A minibinder on a bacterial oxidoreductase domain: worked steps

The target is a bacterial Gfo/Idh/MocA-like oxidoreductase, shown as its C-terminal domain.

Target sequence: MAIRDGIQKLHEGLLGDLYLARGLCFKWRDTIGHAQVEPVPAGVHYDLWTGPATLLEFTKNRFHYNWHWQWIYGNGDLGNQGVHQVDMARWGMGLKFPNKISAVGGHFMFDDDQQTPNTLNCAFEYAMPDGKPKLLEFEVRHWITNHEAHIGTEVLGDPPRPAHRGAQSGAPVTDPNSIGNIYYGPKGILATGDEDADTYATWLGPHQEPGPTAHQGGDHFANFIDCVRSRKKQDLHAPIEEGYISAGMVHLANASYRLGRTIRFDPVAEQVIDDPDAEKLLRDGDRGYRAPYVVPEEV

Its site is broad and mixed. Aromatic and nonpolar residues (Trp49, Trp67, Ile240, Tyr244, Leu252, Tyr293) lie among charged ones (Asp87, Arg229, Glu241, Asp286). The binder is an 81-residue chain of four helices, which mainly uses helices 1, 3 and 4 and its C-terminal tail.

Starting binder sequence: GKKRREKFIKVMDFLAKIYIKRALEYLDEDNKELRELLEDALESRPADFFYFFFLYGYNSYLGQFFHQQFEKISKNYFFYF

Everything below is computed: the structures are models, and each verdict is a model's judgment of the interface, not a laboratory measurement. Each step is compared with the best design so far.

1. We would like to know, if possible, whether the variant with tyrosine in place of Arg45 and glutamine in place of Glu71 should be considered a downgrade from the best design so far. No, it is predicted to be essentially a lateral move, and the best design stays as it was. Arg45, in a loop, forms a salt bridge with the target's Glu241; Tyr45 packs on the target's Val228 instead. On helix 4, Gln71 keeps Glu71's packing on the target's Trp67 and Gly79 and its hydrogen bond to Asn75. Perhaps the nonpolar contact at 45 makes up for the lost charge pair.

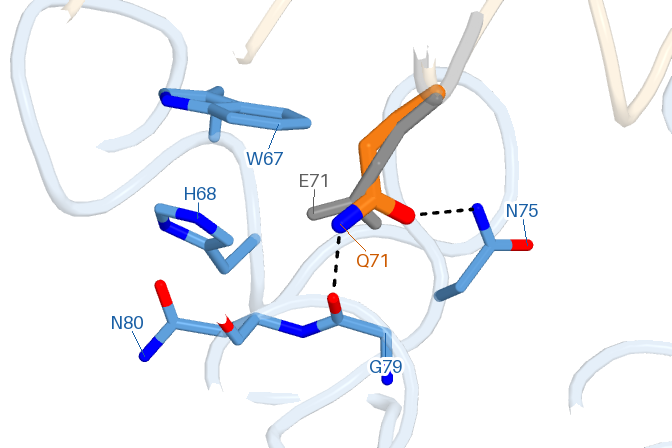
Glutamine (orange) in place of the binder's Glu71 (gray), with the target's Trp67, Asn75, Gly79 and Asn80 in blue. The close-ups each come from a single predicted structure, whose polar contacts are dashed; the discussion ignores those that don't recur across predictions.

2. I would like to ask, if you don't mind, whether serine in place of Gly1 together with isoleucine in place of Leu55 is bad news for the binding of the binder. No, the prediction is neither good nor bad, and neither mutation is kept. Ser1 keeps the backbone pairing with the target's Ala269 and adds a backbone hydrogen bond to Glu270. On helix 3, Leu55 packs on the target's His84 and Asp87, while Ile55 touches only Asp87. The two side chains are alike in size and greasiness, which probably explains the small effect.

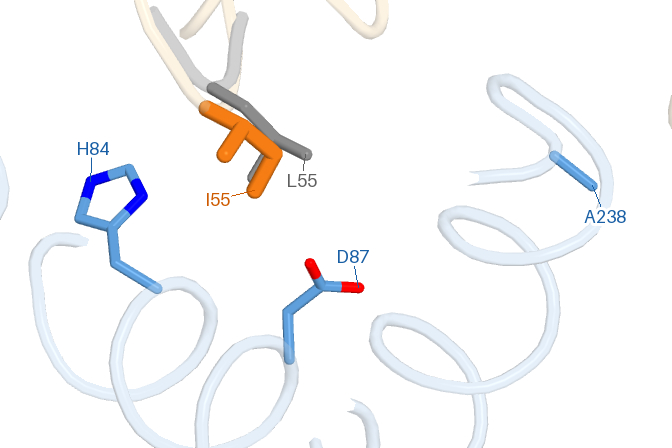
Isoleucine in place of the binder's Leu55, near the target's His84 and Asp87.

3. Claim: the variant with leucine in place of Tyr26, phenylalanine in place of Ala47, valine in place of Ser60 and valine in place of Phe65 binds the target about as well as the best design so far. True or false? False; it is predicted to bind worse, and is set aside. Phe65, on helix 4, packs on the target's Leu48 and Trp49, and Val65 has no steady contact. Leu26 still reaches the target's His45, Phe47 still packs on Ile240, and residue 60 touches nothing either way. Arg45 also loses its salt bridge with the target's Glu241. Valine may simply be too small at 65, though four mutations share the result.

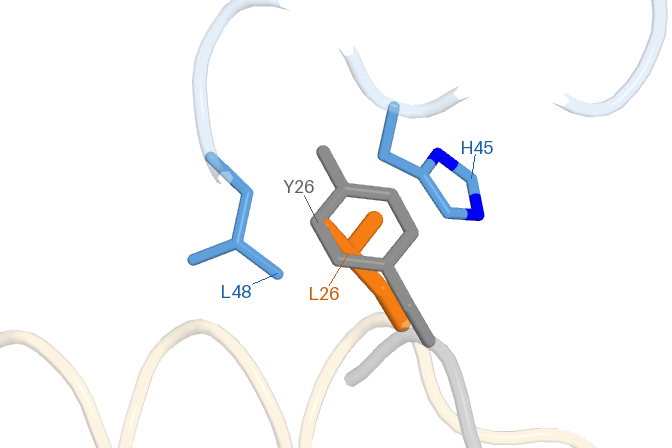
Leucine in place of the binder's Tyr26, with the target's His45 and Leu48.

4. Would tyrosine in place of Phe52 and leucine in place of Phe78 disrupt binding to the target? No, they are predicted to enhance it, and both are carried forward. On helix 3, Phe52 packs on the target's Phe224, Cys227 and Val228; Tyr52 keeps Phe224 and Val228 and adds Ala238. On helix 4, Phe78 packs on the target's Phe97, Tyr244, Gly248 and His251, while the smaller Leu78 settles on Tyr244, Ala247 and Gly248. The contacts are exchanged more than increased, so they don't clearly explain the gain.

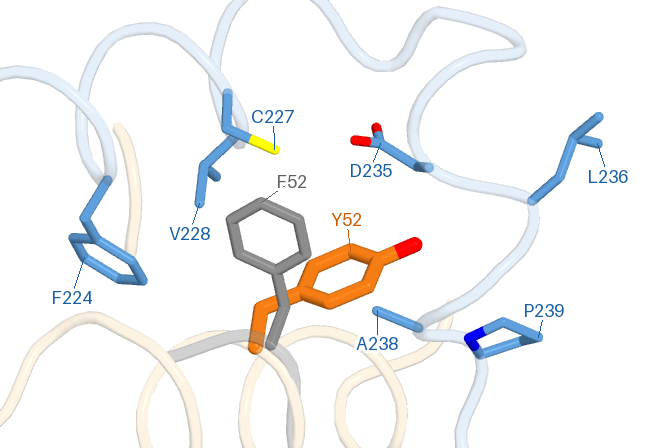
Tyrosine in place of the binder's Phe52, near the target's Phe224, Cys227, Val228 and Ala238.

5. Weaker or stronger: the binder with serine in place of Phe54, lysine in place of Leu55, tyrosine in place of Phe65 and isoleucine in place of Asn76? Stronger, by prediction, and all four are carried forward. Phe54 packs on the target's Val83, and Ser54 makes only marginal contact with His84. Lys55 keeps Leu55's packing on His84 and adds a salt bridge with the target's Asp87. The side chain of Tyr65 bonds to the backbone of the target's Leu48, though packing on Trp49 is lost. Asn76 gives up hydrogen bonds to the target's Asp286 and Tyr289, and Ile76 packs on Pro52 and Tyr289. Lysine's positive charge opposite Asp87 is a plausible help, but nothing here isolates it.

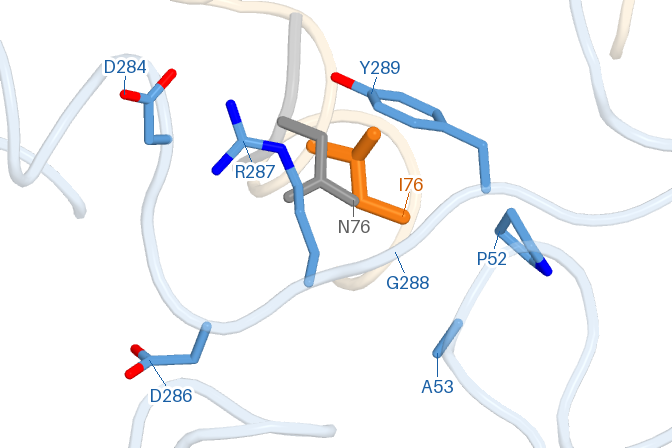
Isoleucine in place of the binder's Asn76, with the target's Pro52, Asp286 and Tyr289.

6. Imagine a version of this binder that differs from the best design so far only by asparagine in place of Glu33 and aspartate in place of Glu71. How would its affinity for the target compare? It is predicted to be comparable, so the best design is unchanged. Glu33, on helix 2, has a salt bridge with the target's Arg229; Asn33 replaces it with a hydrogen bond. Asp71 still packs on the target's Trp67 and Gly79 and bonds to Asn75. Both replacements stay polar, which may be why little changes.

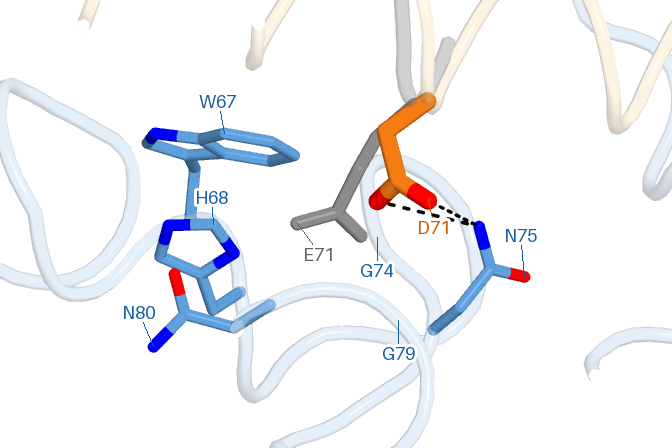
Aspartate in place of the binder's Glu71, near the target's Trp67, Asn75 and Gly79.

7. We would like to know, if possible, whether the variant with methionine in place of Lys10, methionine in place of Tyr19, leucine in place of Asp48 and leucine in place of Phe79 should be considered a downgrade from the best design so far. Yes, a large one by prediction, and it is dropped. Phe79, in the C-terminal tail, packs on the target's Gly248, His251, Leu252, Phe265 and Leu282; Leu79 keeps only Leu282. Met19 leaves the target's Tyr293 for Pro52. Met10 nearly loses Val299, and Leu48 gives up a bond to the backbone of Ile240. The emptied pocket around Phe79 is a likely contributor, though the blame can't be divided.

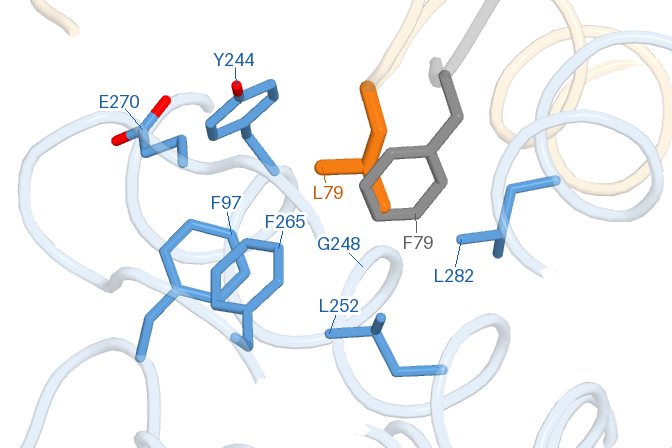
Leucine in place of the binder's Phe79, with the target's Gly248, Leu252, Phe265 and Leu282.

8. I would like to ask, if you don't mind, whether methionine in place of Phe53 together with serine in place of Gln68 is bad news for the binding of the binder. No, it is predicted to be good news, and both are carried forward. Phe53, on helix 3, packs on the target's Phe221 and Phe224, and Met53 has no steady contact. On helix 4, Ser68 loses Gln68's hydrogen bond to the target's Trp49 but still packs on Trp49 and Trp67. The listed contacts shrink, so they don't explain the improvement.

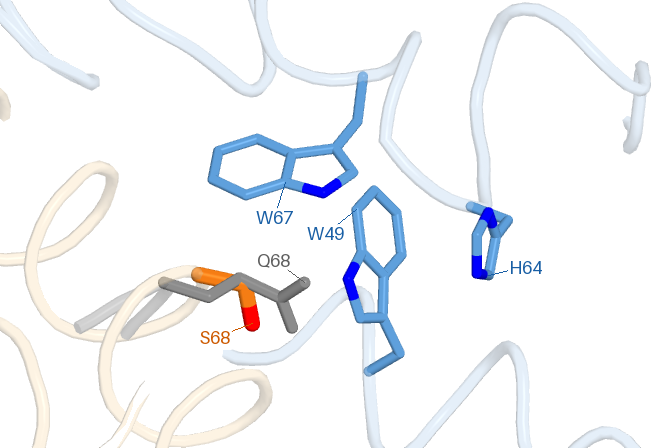
Serine in place of the binder's Gln68, beside the target's Trp49 and Trp67.

9. Claim: the variant with isoleucine in place of Arg5, tryptophan in place of Gln69, histidine in place of Glu71 and threonine in place of Lys75 binds the target about as well as the best design so far. True or false? False; it is predicted to bind worse, and is not kept. Lys75, on helix 4, bonds to the backbone of the target's Trp71 and Gly74 and to Asn75, and packs on His251; Thr75 keeps the Asn75 bond and packs on Arg287. Ile5 loses a salt bridge with the target's Glu270, and His71 loses its bonds to Asn75. Trp69 actually gains packing on Leu48 and Trp49. The lost polar and charged contacts probably outweigh that gain.

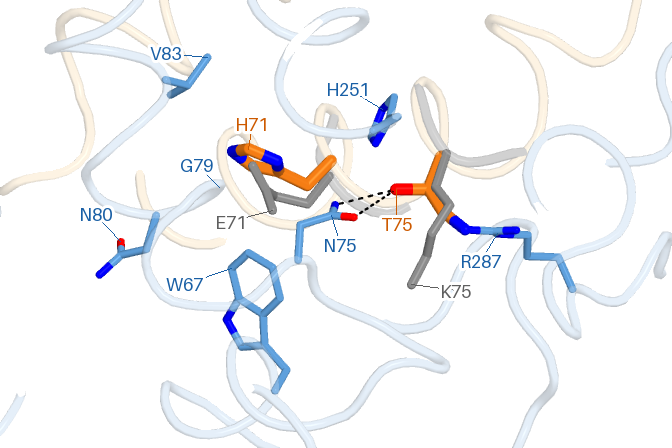
Threonine in place of the binder's Lys75 and histidine in place of Glu71, with the target's Trp67, Asn75, His251 and Arg287.

10. Would histidine in place of Phe8 and alanine in place of Tyr19 disrupt binding to the target? Yes, the prediction is that binding is disrupted, and the best design stands. Both sit on helix 1. Phe8 packs on the target's Ile240 and Tyr244, and His8 keeps only Tyr244. Tyr19 packs on the target's Tyr293, which Ala19 hardly reaches, although neighboring Ile18 picks up Tyr293 and Pro292. The likely cause is lost nonpolar and aromatic surface, from one mutation or both.

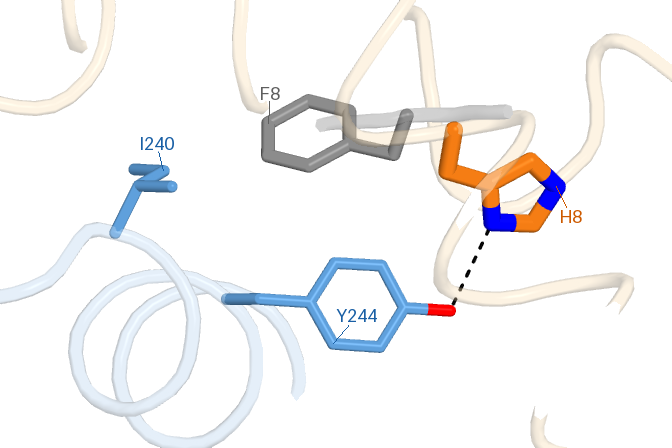
Histidine in place of the binder's Phe8, near the target's Ile240 and Tyr244.

11. Weaker or stronger: the binder with glycine in place of Tyr51 and phenylalanine in place of Tyr52? Much weaker, by prediction, so neither is kept. Tyr51, on helix 3, packs on the target's Ala238, Ile240 and Gly243, and Gly51 leaves only a trace of contact with Ile240. Phe52 moves from the target's Leu236 back to Phe224, Cys227 and Val228, as in the starting design. Since Phe52 has contacts of its own, the missing side chain at 51 looks the likelier cause, though the pair was not separated.

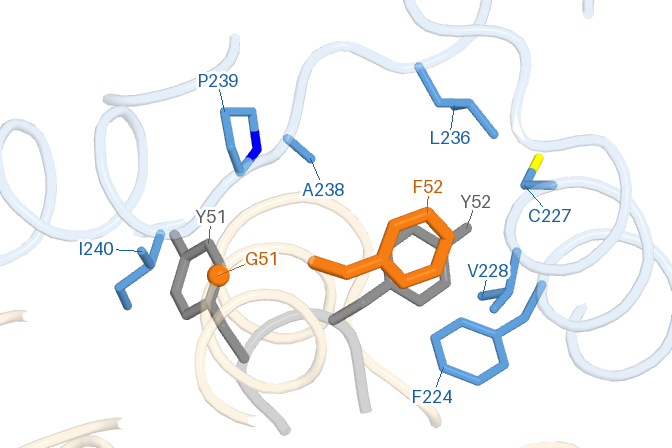
Phenylalanine in place of the binder's Tyr52 and glycine in place of Tyr51, with the target's Phe224, Val228, Leu236, Ala238 and Ile240.

12. Imagine a version of this binder that differs from the best design so far only by tyrosine in place of Ile9 and tyrosine in place of Arg45. How would its affinity for the target compare? Roughly unchanged, according to the prediction, and the best design stays. Tyr9, on helix 1, trades the target's Ile240 for Tyr244 and keeps Glu241. Tyr45 again loses the salt bridge with Glu241, now packing on the target's Phe224, Val228 and Lys233. As in step 1, new packing may offset the lost charge pair.

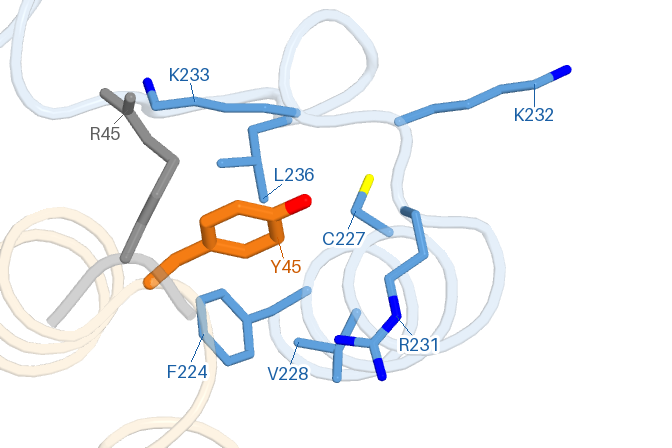
Tyrosine in place of the binder's Arg45, near the target's Phe224, Val228 and Lys233.

13. We would like to know, if possible, whether the variant with histidine in place of Ile9, arginine in place of Tyr56, leucine in place of Gln69 and isoleucine in place of Phe79 should be considered a downgrade from the best design so far. Yes, a large one by prediction, and it is discarded. The modelled binder also shifts on the target. Ile79 loses the whole pocket that Phe79 fills and touches Arg283 instead. Leu69 cannot replace Gln69's bond to the backbone of the target's Trp49, and His9 keeps Ile240 but not Glu241. Arg56 does gain a salt bridge with the target's Asp196. The smaller, non-aromatic residue at 79 probably matters, but the shift blurs any single cause.

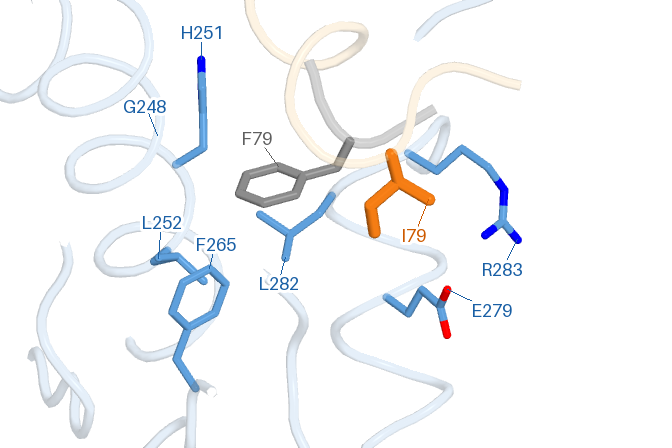
Isoleucine in place of the binder's Phe79, with the target's Gly248, His251, Leu252, Phe265, Leu282 and Arg283.

14. I would like to ask, if you don't mind, whether glutamate in place of Ser44 together with serine in place of Lys75 is bad news for the binding of the binder. Yes, it is predicted to be bad news, and the best design is unchanged. Ser44 barely meets the target's Arg231, and Glu44 has no steady contact. Ser75 gives up the bonds to the backbone of the target's Trp71 and Gly74, the bond to Asn75 and the packing on His251, gaining a bond to Arg287. Serine is probably too short to replace lysine's reach.

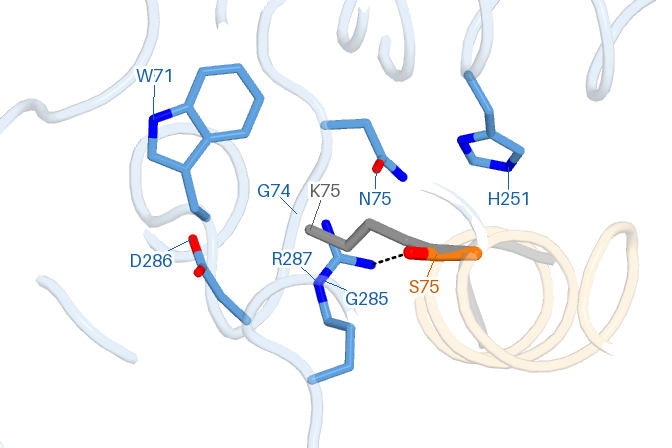
Serine in place of the binder's Lys75, with the target's Trp71, Gly74, Asn75, His251 and Arg287.

15. Claim: the variant with methionine in place of Phe14 and glutamate in place of Asp40 binds the target about as well as the best design so far. True or false? True, about equally, by prediction, so the best design is kept. Phe14, on helix 1, packs on the target's Val295 and Pro296; Met14 packs on Pro296 and Val299. Glu40, on helix 2, gains a salt bridge with the target's Lys232. Methionine is also large and nonpolar, which may be why it serves here.

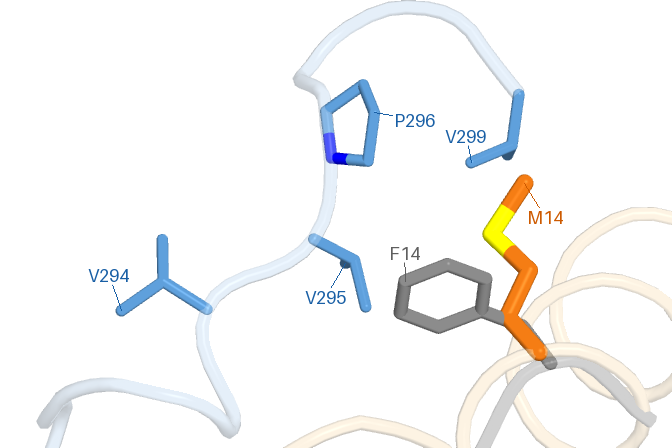
Methionine in place of the binder's Phe14, near the target's Val295, Pro296 and Val299.

The best design overall is therefore the one reached in step 8. It carries Tyr52, Met53, Ser54, Lys55, Tyr65, Ser68, Ile76 and Leu78, and is predicted to be far better than the starting design.

Final binder sequence: GKKRREKFIKVMDFLAKIYIKRALEYLDEDNKELRELLEDALESRPADFFYYMSKYGYNSYLGQYFHSQFEKISKIYLFYF

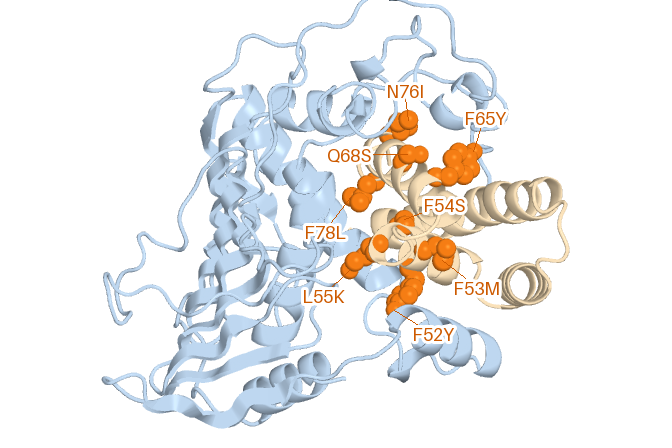
The whole final complex, with the target in pale blue, the binder in pale orange and the side chains that differ from the start as orange spheres.

What does this target want from a binder? The predictions favor a large aromatic at 79, filling the pocket of the target's Gly248, His251, Leu252, Phe265 and Leu282; leucine and isoleucine there both came with large losses. They favor tyrosine at 51 against Ala238, Ile240 and Gly243, and at 19 against Tyr293. They favor lysine at 75, where threonine and serine both accompanied losses, and glutamine at 69, bonded to the backbone of Trp49. Position 65 appears to suit an aromatic, and tyrosine came with a gain. Lysine at 55 pairs sensibly with Asp87.

Other positions are more forgiving. Residue 45 accepts arginine or tyrosine, 14 accepts phenylalanine or methionine, and 71 accepts glutamate, glutamine or aspartate, all of which bond to Asn75. What to avoid is shrinking the buried aromatics or shortening Lys75. Most of these lessons come from mutations made together, so they are leanings, not proofs. More contacts did not always mean a better prediction, as step 8 shows.